# Reading a minibinder interface on SdpR

Our target is SdpR, a transcriptional repressor from Actinomycetes; the sequence here may be just one domain. The site pairs a helical patch, built around a phenylalanine and a glutamine, with neighbouring strands rich in arginine.

Here is the target: MSTTVASTFAALGDPVRRTIVDRLAESDATVGELVALFDISFQAVSQHVAVLERATLVSRHRVGRTRRVRLEPQPLDEALTWMESRRQRLEERYRRLDAVLADMADDAGPDTTARPDTTPLPDTMGRPGRASTATSTKETKK

And here is our starting minibinder, 75 residues long: SDEEDDRILDELIQRSSEILSRIEAPGVEEVAKELFRELEDLRRIERELAARGADADEVRDLLEEAERVLREAIA

The two are predicted to dock like this:
């Protein structure tokens, strides 16, 4: 598992290979069609395809009499799962922190200052940015 | 068979890429005759596959690039 995800990230670290993957996401292509996207040599593009194939992100297959390159979804699915798991753990950590901070505010009483909660802790990337509220939340519960 | 032809094409892609790497390395002039002979052998195999209807376009293009770059490197 982690070896496959590591190979996927390593292979996608190069912008030429990401462009190849973007193009293949639309339809299968010959290597010649992929070369047409770039100003680099045929050999350089063929080597990028070989790197992607070694990472199992693409495969060569026959369509009629033509060999085409196809994007393989499984390594992408595994990388997505890995990233989502980390994002969910981060989100759970923030949820626990929010609960602790709310509990501290109740203990400290209503001496509330300017409310930072709405200026969002930012924007944690994966968070949906909702301040909990319609704007000026009046804290009314205990 | 189609599977055997695909295996041979994949091998030719690998060997063509290896030759291109050697052309870019120092000292290519000292091995140029050997590299031209190897390119000729690979071209013969590629043409045979193409004559049987296999799609050898990637290999052909790699070999043509290798020959061009080799000629430029020793000119």

Every structure and outcome you will meet is computed, and none is measured in an experiment.

At the outset, the binder's first helix offers Asp2, Asp6 and Asp10 to the target's Arg62 and Arg67. Its third helix covers the target's Phe42 and Gln43 and reaches Arg60. Each step makes a swap or two in the best design so far and is judged against that design.

## 1. D2E/D61Q

We begin with D2E/D61Q, and the modelled interface improves. In the binder's first helix, Glu2 keeps the aspartate's contacts with target Arg62 and adds a salt bridge, plausibly through longer reach. In the third, Gln61 still rests on target Phe42, though binder Glu65 loses its hydrogen bond to that residue's backbone. We cannot divide the credit, and both swaps carry forward.

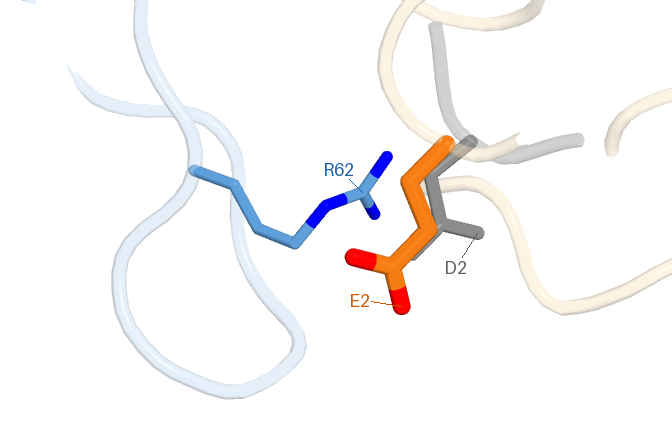
D2E beside target Arg62, with the old side chain in gray, the new one in orange and the target in blue. These views use one predicted model apiece and draw its polar contacts as dashes; the description keeps to bonds found in a majority of the models.

## 2. E24T

E24T is expected to hurt badly. Glu24, in the binder's first helix, has no lasting contact with the target, yet with threonine the binder cannot be placed reliably. The contacts do not explain this.

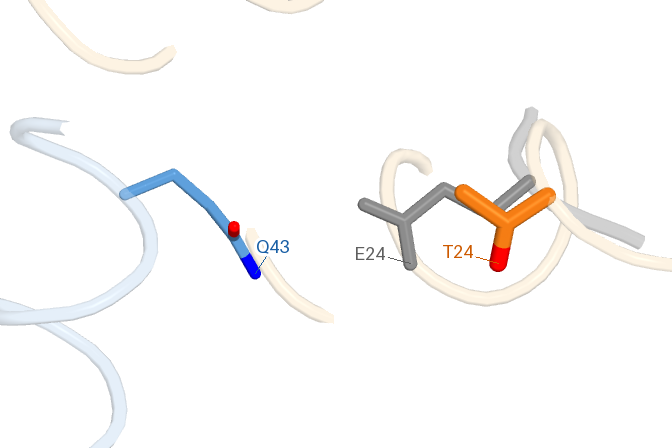
E24T, shown with target Gln43.

## 3. E58Y

With E58Y, the modelled interface deteriorates sharply. From the binder's third helix, Glu58 lies against the target's Val31 and Phe42, hydrogen-bonds to Ser46 and forms a salt bridge with Arg60. Tyrosine leaves no dependable binding arrangement, perhaps because a bulky, neutral ring cannot supply that mix of fit and charge.

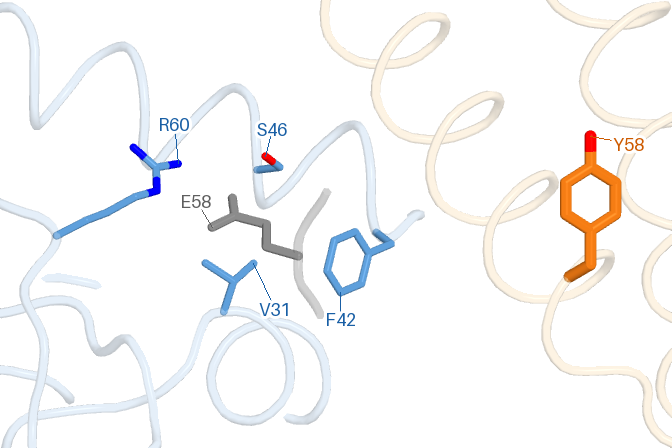
E58Y overlaid on the earlier design's pose, with target Val31, Phe42, Ser46 and Arg60.

## 4. E24R

Next comes E24R, which is expected to hurt. Unlike glutamate, the binder's new arginine hydrogen-bonds to target Gln43, as do binder Ser17 and Ser21, while binder Asp55 stops leaning on target Arg67. Extra hydrogen bonds need not make a better design. Both swaps at position 24 remove a negative charge, which may matter near an arginine-rich site.

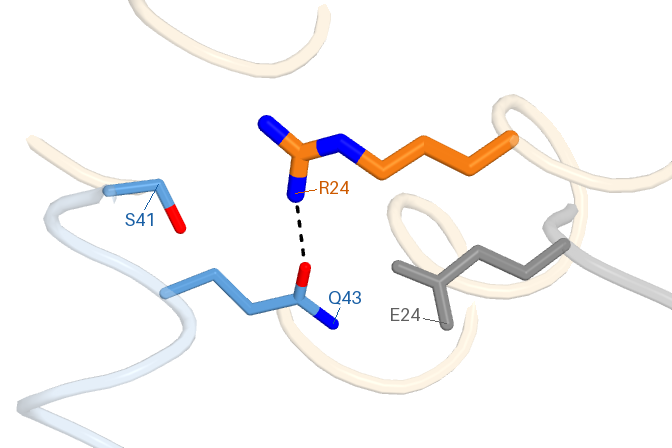
E24R, shown with target Ser41 and Gln43.

## 5. D10Y

D10Y brings a large deterioration in the modelled interface. Binder Asp10 sits near a like charge, target Glu53, but also forms a salt bridge with target Arg67. With tyrosine, the docking becomes uncertain, suggesting that the bridge outweighs any relief from repulsion.

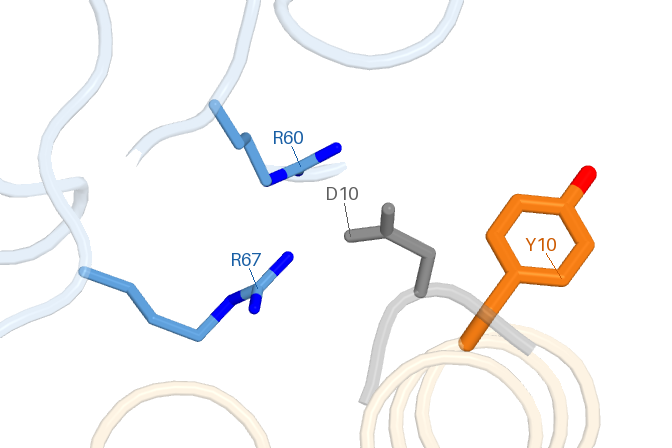
D10Y, shown with target Arg60 and Arg67.

## 6. D6E/E65K

The pair D6E/E65K is expected to hurt severely. Binder Asp6 bridges the target's Arg62 and Arg67, while binder Glu65 touches target Gln43 and hydrogen-bonds to its backbone. Lengthening one acid and reversing the other's charge leaves no trustworthy pose, and either could be responsible.

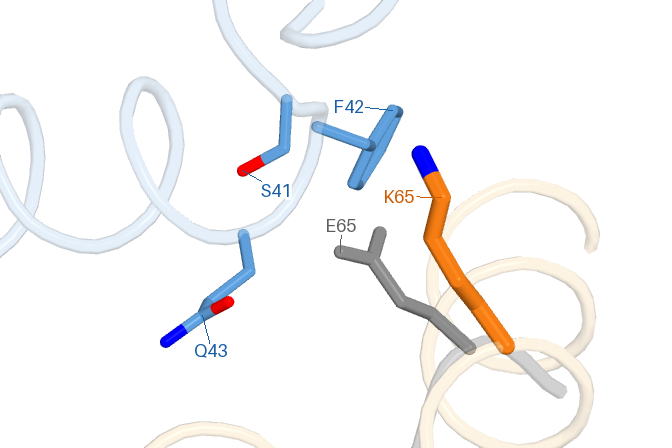
E65K overlaid on the earlier design's pose, with target Ser41, Phe42 and Gln43.

## 7. L20V

L20V is expected to help. This first-helix position of the binder sits against target Gln43 with either side chain. The smaller valine may fit more comfortably, but the unchanged contacts give no clear reason. Val20 joins the best design so far.

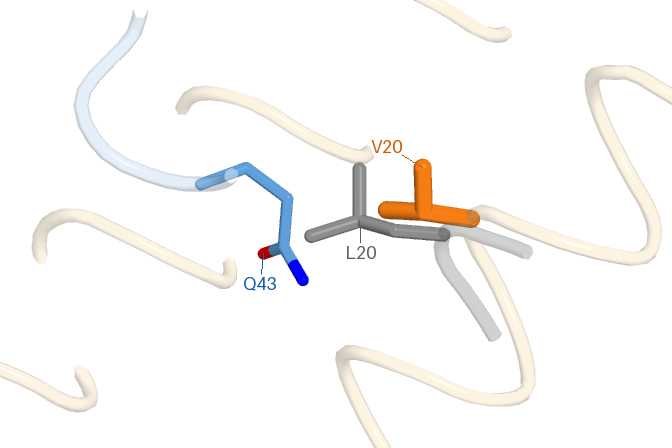
L20V, shown with target Gln43.

## 8. I13F/E58M

Under I13F/E58M, the modelled interface deteriorates greatly. Both original binder residues engage target Arg60, Ile13 by packing and Glu58 by charge. Phenylalanine adds bulk, methionine cannot form a salt bridge, and the binder's placement becomes unreliable. That echoes step 3, although we cannot separate these swaps.

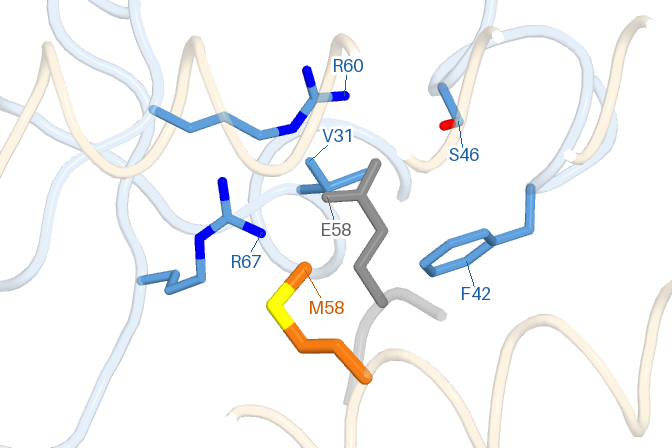
E58M overlaid on the earlier design's pose, with target Val31, Phe42, Ser46, Arg60 and Arg67.

## 9. L9Q/E65N

Now take L9Q/E65N, expected to hurt a great deal. Binder Leu9 lies along target Arg67, and binder Glu65 reaches the backbone of target Gln43. The variant has no convincing pose; greater polarity at position 9, or a shorter, neutral side chain at 65, could be why.

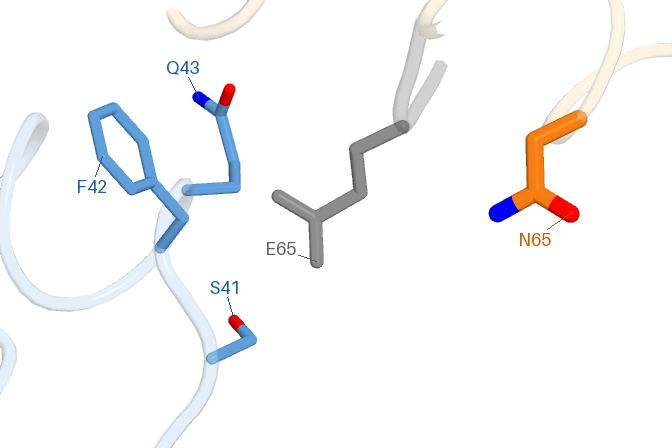
E65N overlaid on the earlier design's pose, with target Ser41, Phe42 and Gln43.

## 10. V69W

With V69W, the modelled interface improves. Val69, in the binder's third helix, makes no consistent contact, whereas tryptophan reaches the target's Ser41 and Gln43. Binder Ser16 and the backbone of binder Leu62 gain hydrogen bonds to Gln43, and binder Glu65 regains its bond to the backbone of target Phe42. The broad ring may steady this edge of the interface. We keep Trp69.

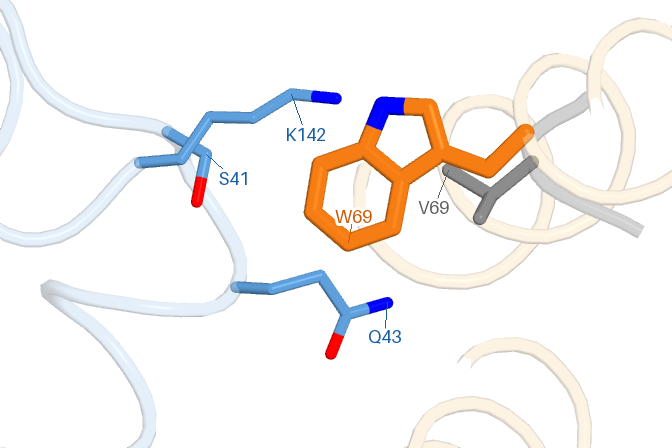
V69W, shown with target Ser41, Gln43 and Lys142.

## 11. V20F

V20F leaves the modelled interface about as good as before. The binder's phenylalanine touches target Gln43, as valine does, but Gln43 loses its hydrogen bonds with binder Ser16 and Leu62 and its packing with binder Glu65. The extra bulk seems tolerated without benefit, so Val20 stays.

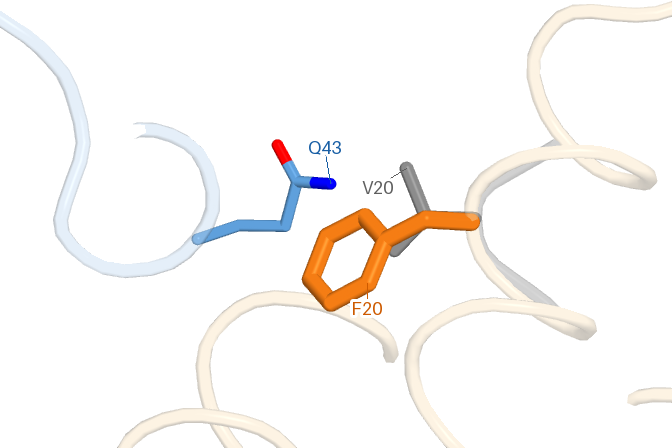
V20F, shown with target Gln43.

## 12. D10K/I13S

D10K/I13S is expected to hurt heavily. In the binder's first helix, lysine puts a positive charge where Asp10 pairs with target Arg67, and serine removes the hydrophobic bulk that Ile13 sets against target Arg60. Either could explain why no clear docking emerges.

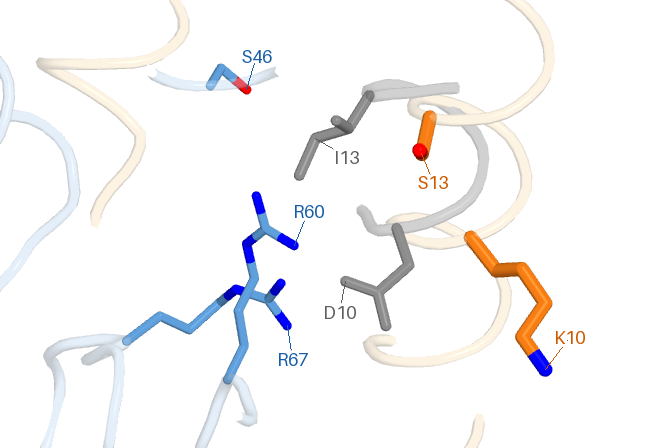
D10K/I13S overlaid on the earlier design's pose, with target Ser46, Arg60 and Arg67.

## 13. I13L/W69V

After I13L/W69V, the modelled interface deteriorates steeply. The binder gives up the ring that covers target Ser41 and Gln43, reshapes the side chain against target Arg60, and has no reliable pose. Notice that the step 7 design docks with Val69 and differs from this one only at position 13. That suggests isoleucine's particular shape matters.

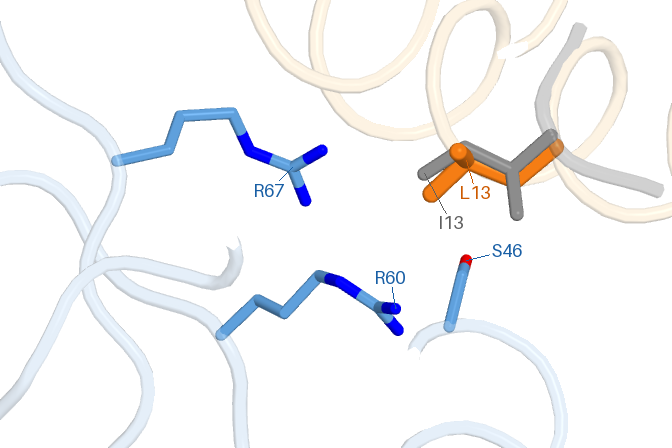
I13L, shown with target Ser46, Arg60 and Arg67.

## 14. D6K/L62E

We turn to D6K/L62E, which is expected to hurt badly. Lysine replaces the binder acid that bridges target Arg62 and Arg67, inviting repulsion. Glutamate puts a charge where binder Leu62 nestles among target Phe42, Gln43 and Ser46. Both are plausible reasons for the uncertain placement that follows.

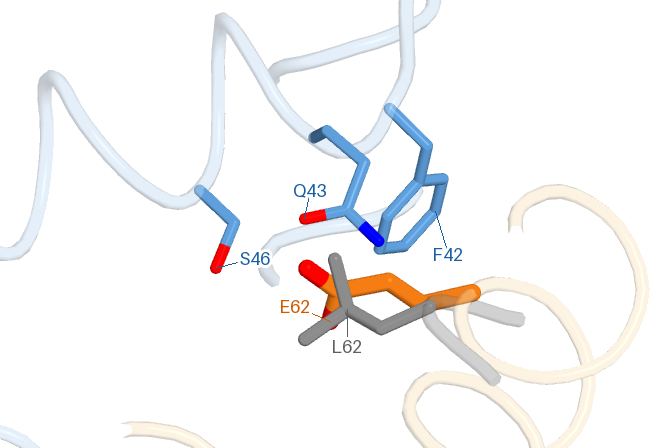
L62E overlaid on the earlier design's pose, with target Phe42, Gln43 and Ser46.

## 15. D55E/E65T

D55E/E65T makes the modelled interface deteriorate drastically. Asp55, in a binder loop, touches target Thr66 and bonds to the backbone of target Arg67; binder Glu65 bonds to the target backbone at Phe42 and Gln43. Such hydrogen bonds demand precise reach, so altering either side chain may be why no firm pose remains.

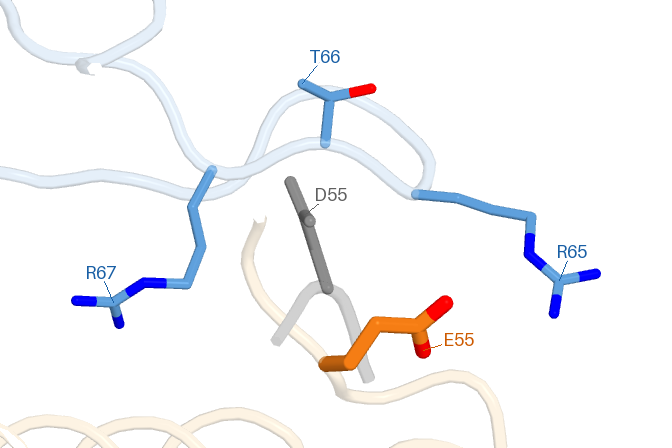
D55E overlaid on the earlier design's pose, with target Arg65, Thr66 and Arg67.

## 16. D10Q

On its own, D10Q is expected to hurt severely. Glutamine is polar but cannot replace binder Asp10's salt bridge to target Arg67, and the docking is again doubtful. Together with the tyrosine and lysine variants, this points to a need for negative charge here.

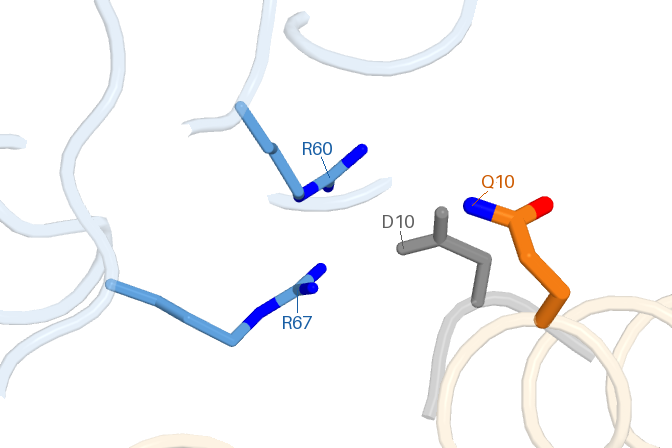
D10Q overlaid on the earlier design's pose, with target Arg60 and Arg67.

## 17. E58W

With E58W, the modelled interface deteriorates by a wide margin. A large, neutral ring replaces the binder carboxylate that links target Ser46 and Arg60, and no credible arrangement results. Every replacement tried here removes that carboxylate, a likely common cause.

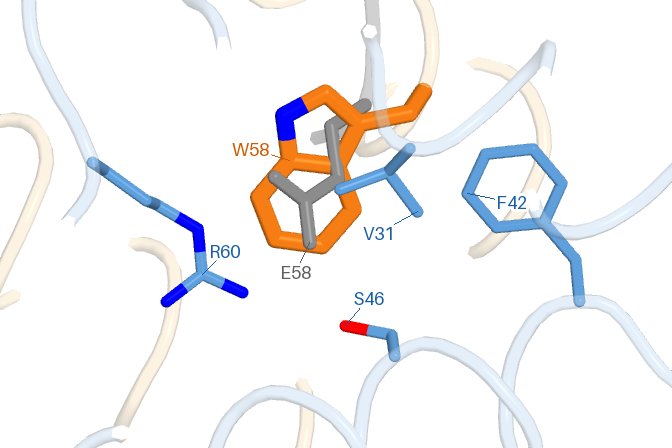
E58W overlaid on the earlier design's pose, with target Val31, Phe42, Ser46 and Arg60.

## 18. D55W

D55W is expected to hurt. The binder's loop trades Asp55's contacts with target Thr66 and Arg67 for packing against target Arg65 and a backbone hydrogen bond to target Arg62. Binder Ala56 now touches Arg67, but binder Glu2 loses its hold on Arg62, salt bridge included. The gains apparently fail to cover the losses, so Asp55 stays.

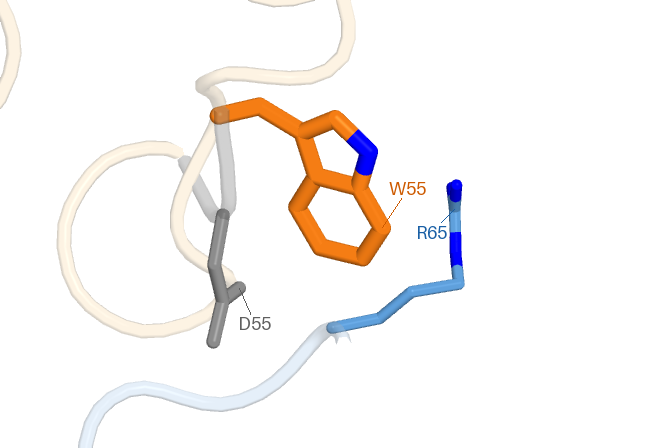
D55W beside target Arg65, with the old binder overlaid on the new pose.

## What SdpR asks of a binder

The best design overall carries D2E/L20V/D61Q/V69W. Its modelled interface is far better than the starting one and is predicted with confidence.

Here is its sequence: SEEEDDRILDELIQRSSEIVSRIEAPGVEEVAKELFRELEDLRRIERELAARGADADEVRQLLEEAERWLREAIA

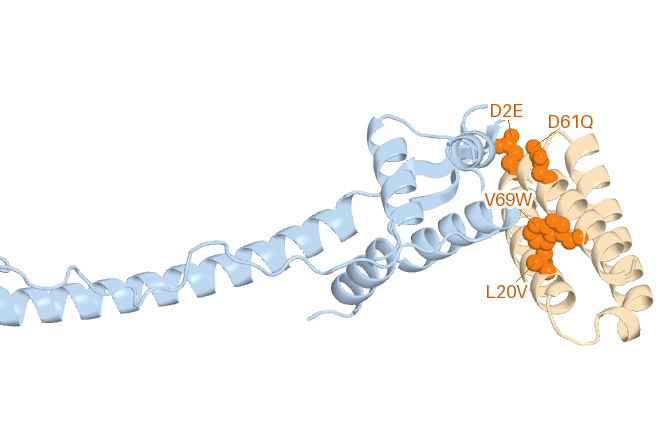
The whole final complex, with the target in pale blue, the binder in pale orange and side chains that differ from the start as orange spheres.

Facing the target's arginines, the predictions favor binder acids: Asp10 for Arg67, Glu58 for Arg60, Asp6 between Arg62 and Arg67, and Glu2 beside Arg62. The evidence is clearest at positions 10 and 58, where single swaps are very costly. In the binder's loop, they favor a short Asp55 bonded to the target backbone.

They also favor hydrophobic support, with binder Leu9 and Ile13 along the arginines and binder Leu62 against the helical patch. Around target Phe42 and Gln43, the preferred binder has Gln61, a Glu65 that reaches the backbone, a broad Trp69, and valine at position 20, where phenylalanine does about as well. Binder positions 2, 6, 9, 61, 62 and 65 change only in pairs, so their individual roles are less certain.

The predictions argue against neutralizing or reversing the acids that meet arginines, putting aromatic rings at binder positions 10, 55 or 58, and reshaping binder Ile13. They also favor keeping binder Glu24, even though it makes no steady contact of its own.